# Changing a nanobody against an XRE family regulator

The target is an XRE family transcriptional regulator from Termititenax aidoneus, or possibly one domain of it.

Target sequence: MARAEEHYSPDWQVIKAVGQKIKAARLKKKLSIYKLSIYSGLNYVSISRIENGHKNLTVSTLYDLAKGLKVRAAELLV

Starting nanobody, numbered sequentially rather than by an antibody scheme: QVQLVESGGGLVQPGGSLRLSCAASGIDGIVLAMGWYRQAPGKQRELVARSILGTTTEYADSVKGRFTISRDNDKSTVYLQMNSLKPEDTAVYYCNILILSFRVPGQVSSWGQGTQVTVSS

Structure prediction before any mutation:
Amino acid sequence: MARAEEHYSPDWQVIKAVGQKIKAARLKKKLSIYKLSIYSGLNYVSISRIENGHKNLTVSTLYDLAKGLKVRAAELLV
Amino acid sequence: QVQLVESGGGLVQPGGSLRLSCAASGIDGIVLAMGWYRQAPGKQRELVARSILGTTTEYADSVKGRFTISRDNDKSTVYLQMNSLKPEDTAVYYCNILILSFRVPGQVSSWGQGTQVTVSS
Repeated sequence: MARAEEHYSPDWQVIKAVGQKIKAARLKKKLSIYKLSIYSGLNYVSISRIENGHKNLTVSTLYDLAKGLKVRAAELLV
Repeated sequence: QVQLVESGGGLVQPGGSLRLSCAASGIDGIVLAMGWYRQAPGKQRELVARSILGTTTEYADSVKGRFTISRDNDKSTVYLQMNSLKPEDTAVYYCNILILSFRVPGQVSSWGQGTQVTVSS
């Protein structure tokens, strides 16, 4: 019963760092945001906001992005 | 549910060294960051060192050049090598992990119970 104390407030420095990783992965694959939106099924504006650190990511969205980029989700953020 | 176990704290003389360890288990998400914070009596908890996405490190200005954060290859354990310790470094040191949770939407931050570091002449 050694429960770790949990906090749910967004860490915007980390959200920005995650977005930068996603942008780098997209550029490595030489994809436009438009093409990634088609391949991932995600809204073009949402991808742009995620990449720029203005929108928090969910696990579901991460997996959609990974699918569109043809990488494993765990590899996307390393 | 994440469990964090800190170890390696203790009493040392000024100029001494300590190595803190934090082992994480039960990680139910994708690790975004792991790091160390500290809290001295009567003060707010402050960032000491943090590893973000395995490629970026942050250090408090007061510890730069003296402390080094590292992680092992499986990324489930984080270390803080503390050199050239000063009395000002006396605090409870807390491990923190930030995950993109599988259980709830978004980021979840979890804290260990802390390990005491005392630097005294």

Every structure and binding outcome here is a computed prediction, not a measurement.

## Q107M

Grafting Q107M onto the starting design, our first parent, leaves its predicted grip about the same. In CDR3, the glutamine hydrogen-bonds to the backbone of target D11 and rests against I15. Methionine gives up that bond, keeps I15 and reaches N56, apparently an even trade. The parent stays.

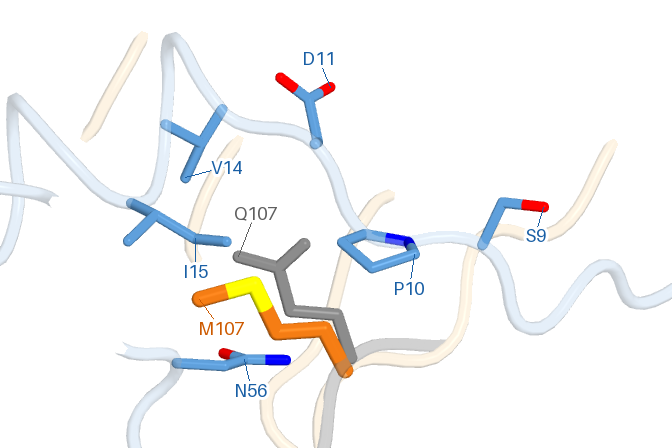
Q107M near target D11, I15 and N56, with the old side chain in gray, the new one in orange and target residues in blue. Throughout, dashed lines are the polar contacts of just the one model drawn; a bond that most other predictions lack is treated as absent in the text.

## S110T

In the modelled complex, S110T binds about as favorably as the parent. This CDR3 serine only grazes target A4, E5 and E6. Threonine's extra methyl group lets it settle against A4, but that seems too little to matter, and serine remains.

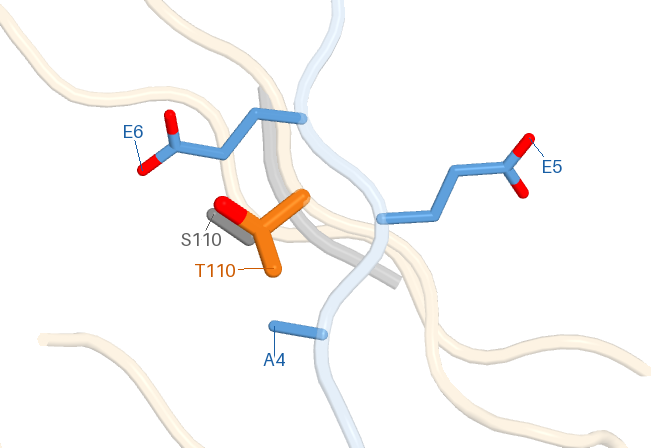
S110T beside target A4, E5 and E6.

## R50Y and L98R

With R50Y and L98R together, the nanobody is predicted to bind far more loosely, and it has no reliable placement on the target. In the parent, R50 in CDR2 forms a salt bridge with target D11 and a hydrogen bond to Q13, while L98 in CDR3 lies against D11 and V14. Tyrosine cannot make the salt bridge, and arginine brings charge next to the nonpolar V14. Either could be responsible, and neither is kept.

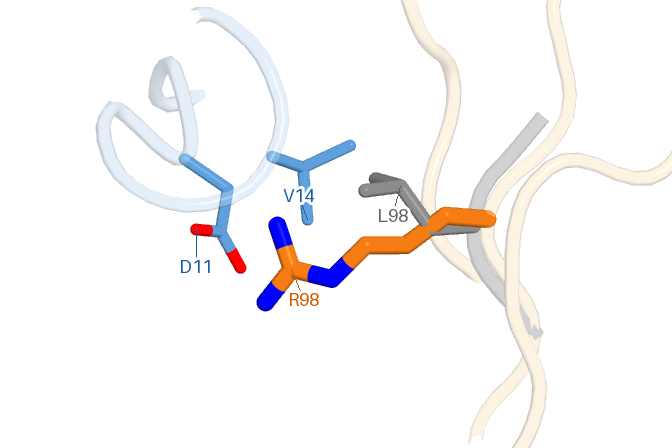
L98R, laid onto the parent's pose, with target D11 and V14.

## L98I

L98I is predicted to perform better than the parent. Isoleucine touches the same target residues, D11 and V14, but branches closer to the backbone. Elsewhere, binder L32 gains contact with target V18 and binder T55 with K21, while binder R50 and E58 lose their hydrogen bonds to Q13. The new shape may seat the nanobody better along this target helix. This candidate becomes the parent.

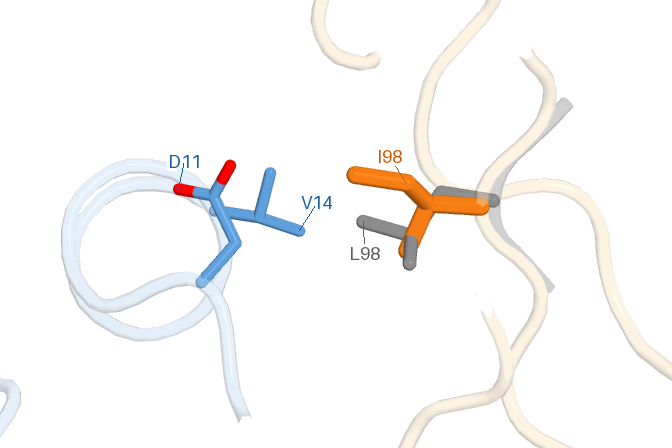
L98I against target D11 and V14.

## E58N

Placing E58N in the parent leaves predicted binding about where it was. The CDR2 glutamate has no stable partner, whereas asparagine hydrogen-bonds to target Q13, which also picks up binder R50 and I52. However, binder L53 loses target L77 and binder V104 loses Y8. The gains and losses may cancel, and E58 stays.

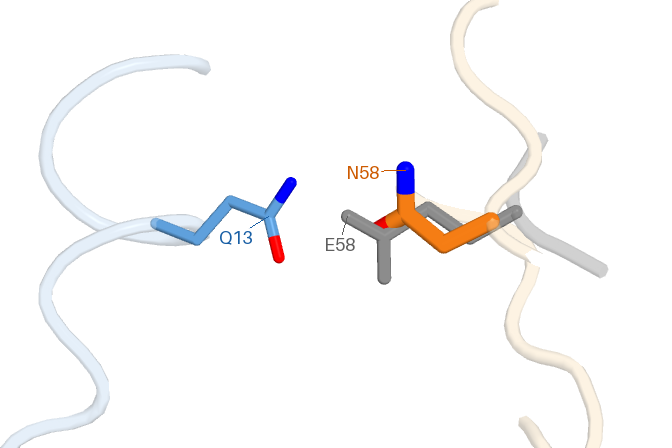
E58N near target Q13.

## V108L

Grafting on V108L loosens the predicted grip. Both valine and leucine at this CDR3 position touch target E6 and Y8, but with leucine, binder V104 loses Y8, and binder S109 and W111 stop nestling against H7. The longer side chain may push this stretch away from the target's N-terminal strand, so valine stays.

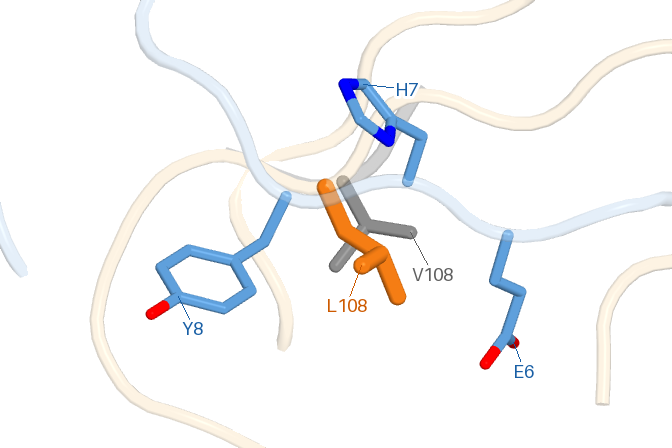
V108L beside target E6, H7 and Y8.

## V108Y

In the model, V108Y binds less favorably than the parent. Tyrosine keeps target E6 but loses Y8. More distant contacts go too: binder L32 with target V18, T55 with K21, and L100 with L62. A ring in this spot seems to shift how the whole nanobody sits, and the change is dropped.

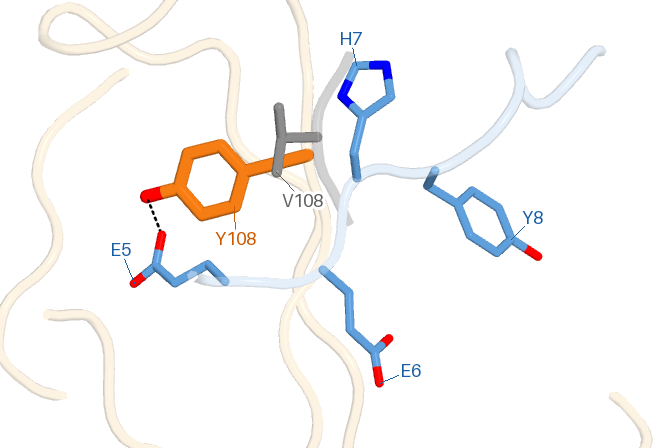
V108Y along target E5, E6, H7 and Y8.

## I99T and Q107M

With I99T and Q107M, the nanobody is expected to bind more tightly. Neither isoleucine nor threonine at CDR3 position 99 has a lasting target contact. M107 again gives up the hydrogen bond to target D11, this time lying against V14 as well as I15 and N56, a largely nonpolar patch that should suit it. Binder L53 loses target L77, and binder D28 comes near the similarly charged E6.

Q107M alone was neutral before L98I arrived, and I99T is untested alone, so neither can claim the gain. Both enter the new parent.

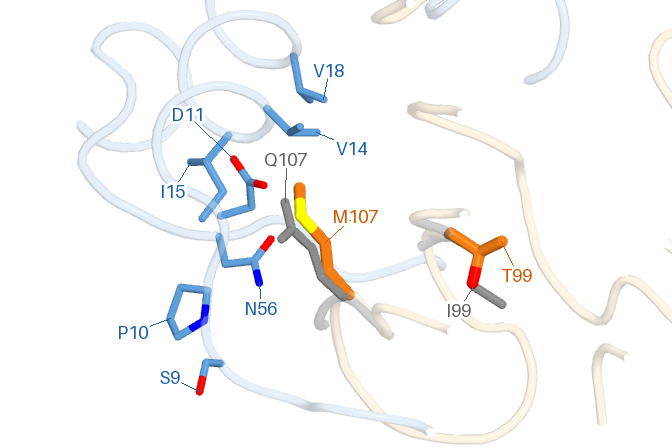
Q107M and I99T, with target residues including D11, V14, I15 and N56.

## I52F and L100F

I52F with L100F is predicted to perform far worse than the parent, and no dependable binding pose emerges. I52 in CDR2 had touched target V14, and L100 in CDR3 had fitted among L57, T58, V59 and L62. Phenylalanine is also hydrophobic, but its broad, rigid ring may not fit at one or both sites. The pair is discarded.

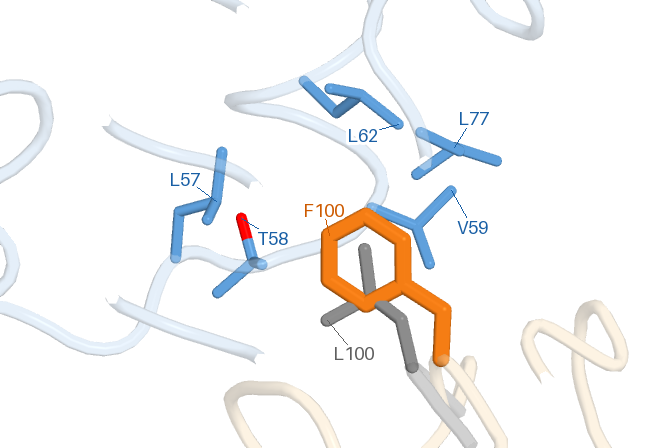
L100F among target L57, T58, V59, L62 and L77.

## E58N on the current parent

Placed in this parent, E58N leaves predicted binding essentially unchanged. Glutamate only brushes target Q13, while asparagine hydrogen-bonds to it and binder I52 gains contact with it too. No contacts are lost this time, which suggests that a bond to Q13 is simply worth little. E58 stays.

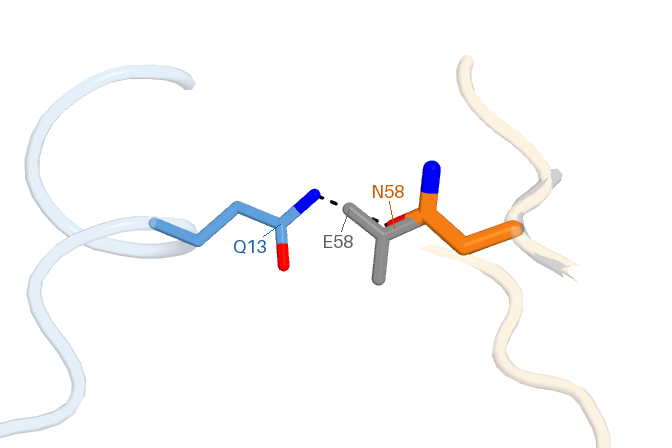
E58N next to target Q13.

## V108F

Grafting on V108F greatly weakens the predicted grip. Phenylalanine keeps target E6 and Y8 and adds H7, while binder V2 gains A4 and E6 and binder I30 gains V59. But binder I98 loses target D11, and binder L100 loses L62. As with tyrosine, the ring may unsettle more valuable packing, though the contacts don't explain why phenylalanine costs more. Valine remains.

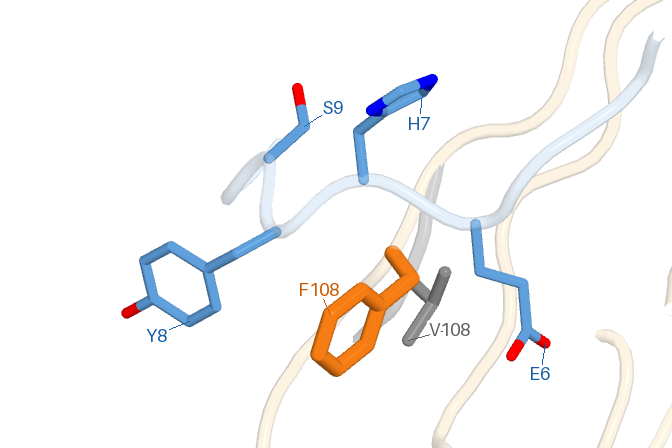
V108F beside target E6, H7, Y8 and S9.

## P105G

In the modelled complex, P105G binds more favorably than the parent. The CDR3 proline merely skims target T58, whereas glycine makes a backbone-to-backbone hydrogen bond with V59. Proline has a constraining ring and no backbone NH, so glycine probably frees the loop to approach. Binder L4 also gains a backbone bond with target A2, binder I30 reaches L77, and binder D28 moves away from E6. This is the new parent.

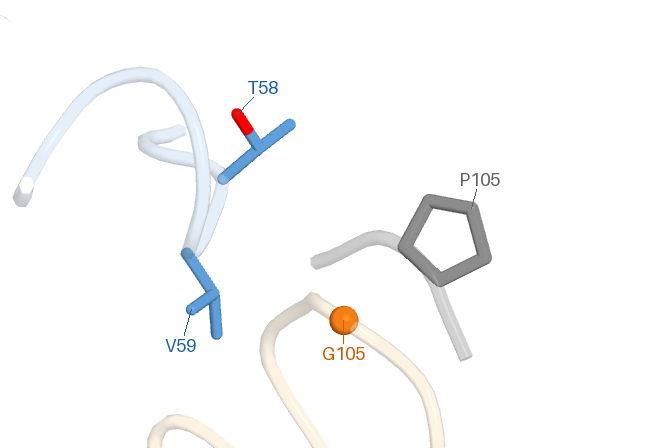
P105G near target T58 and V59.

## L100H

With L100H, the nanobody is predicted to bind much more loosely. Histidine keeps target L57 and V59 but loses T58 and L62, and binder M107 trades N56 for P10. A flat, polar ring seems a poor substitute for leucine in this hydrophobic site, so leucine stays.

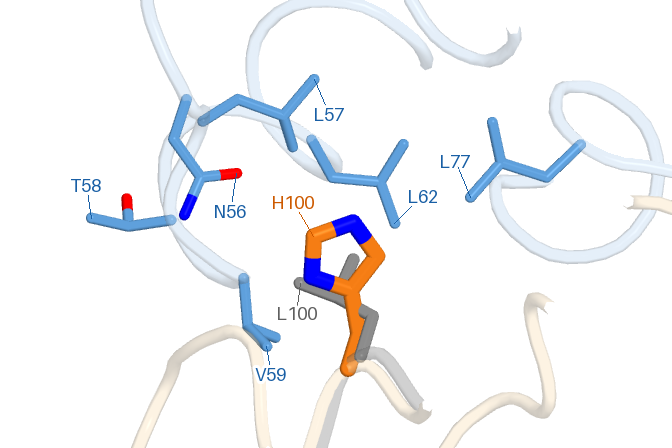
L100H among target L57, T58, V59 and L62.

## L53M

L53M is predicted to perform on par with the parent. In CDR2, methionine keeps leucine's contacts with target A17, V18 and K21 and extends to L77, while binder Q3 loses target M1. This patch appears to accept either nonpolar chain, and the parent is unchanged.

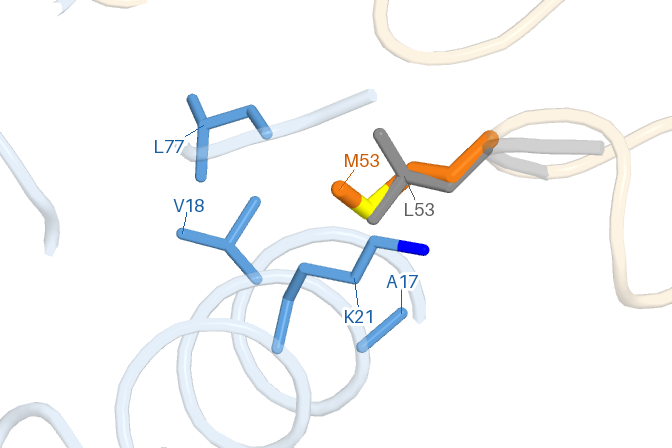
L53M against target A17, V18, K21 and L77.

## G105I

Placing G105I in the parent shifts predicted binding sharply for the worse. The backbone bond with target V59 disappears, and isoleucine, like proline before it, hardly reaches T58. Binder Q3 also loses target M1, and binder I30 loses L77. Isoleucine has a backbone NH, so glycine's advantage probably lies in its small size and flexibility. Glycine stays.

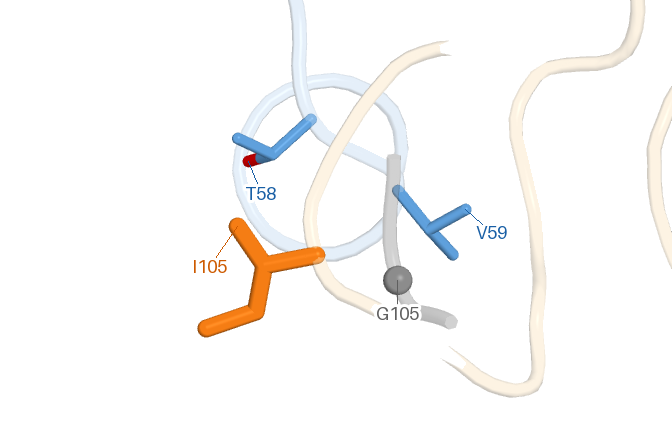
G105I near target T58 and V59.

## V104R

Grafting on V104R weakens the predicted grip. Valine and arginine at this CDR3 position both lie against target Y8, and nothing else changes, so the contacts don't explain the loss. A long, charged chain may cost more to hold in place there. Valine is retained.

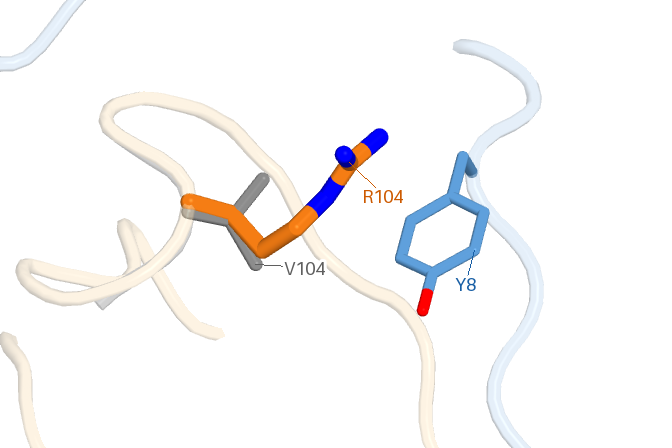
V104R beside target Y8.

## M107Q and V108L

In the model, M107Q with V108L binds less favorably than the parent. Glutamine recovers its hydrogen bond to the backbone of target D11 but gives up methionine's contacts with V14, I15 and N56. L108 still touches target E6 and Y8, while binder W111 loses a hydrogen bond to H7. V108L was already unfavorable alone, so glutamine's share is unclear. Neither is kept.

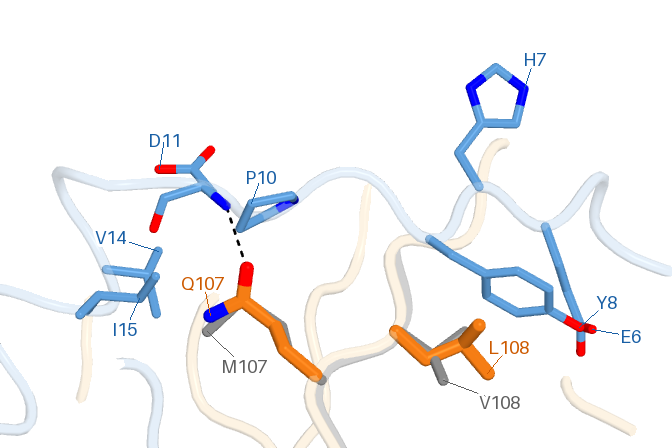
M107Q and V108L, with target residues including E6, Y8, D11, V14 and I15.

## M107V

With M107V, the nanobody is expected to bind more loosely. Methionine spans target D11, V14, I15 and N56, while valine retains only N56. Being nonpolar is apparently not enough here without the length to reach the helix. Methionine stays.

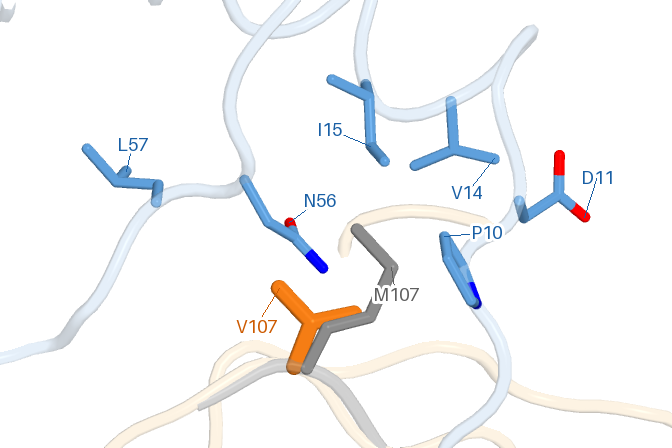
M107V near target D11, V14, I15 and N56.

## L100R

L100R is predicted to perform far worse than the parent, with no trustworthy pose for the complex. Arginine replaces the leucine tucked among target L57, T58, V59 and L62, where a charge would probably be buried without a partner. Leucine stays.

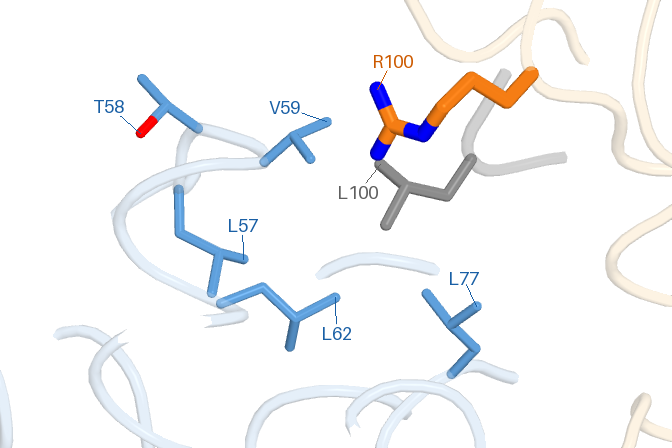
L100R with target L57, T58, V59, L62 and L77.

## The final design

The best design carries L98I, I99T, P105G and Q107M, all in CDR3. It is predicted to bind far better than the start, with a confidently modelled interface.

Final sequence: QVQLVESGGGLVQPGGSLRLSCAASGIDGIVLAMGWYRQAPGKQRELVARSILGTTTEYADSVKGRFTISRDNDKSTVYLQMNSLKPEDTAVYYCNIITLSFRVGGMVSSWGQGTQVTVSS

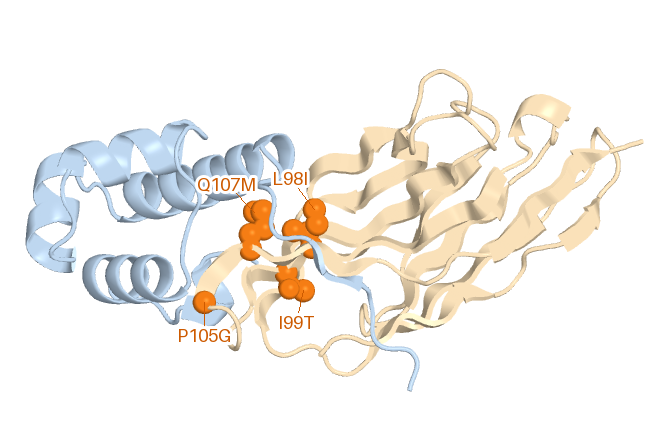
The final complex, with the target in pale blue, the binder in pale orange and the side chains that differ from the start as orange spheres.

## What this target wants from a binder

The predictions favor nonpolar side chains of the proper shape. Binder L100 fills the site formed by target L57, T58, V59 and L62, and every candidate that replaces it fares far worse, although phenylalanine appears only in a pair. Along the target's V14 to K21 helix, binder L32, I52, L53, I98 and M107 supply the packing. Isoleucine is preferred to leucine at 98, position 107 prefers methionine's reach to valine, and 53 accepts leucine or methionine.

The models also favor close backbone contact. Binder G105 bonds to target V59, binder S109 and W111 pair with H7 and E5 in the target's strand, and binder V2 and L4 pair with A4 and A2. That argues for glycine at 105 and a compact valine at 108, with valine also preferred to arginine at 104.

Binder R50 and R103 form salt bridges with target D11 and E6. Both look worth keeping, though neither is tested alone, while an added hydrogen bond to target Q13 brings no predicted gain. The predictions warn against polar or charged groups at 100, a bulky or rigid residue at 105, and larger side chains at 108, even when they add contacts.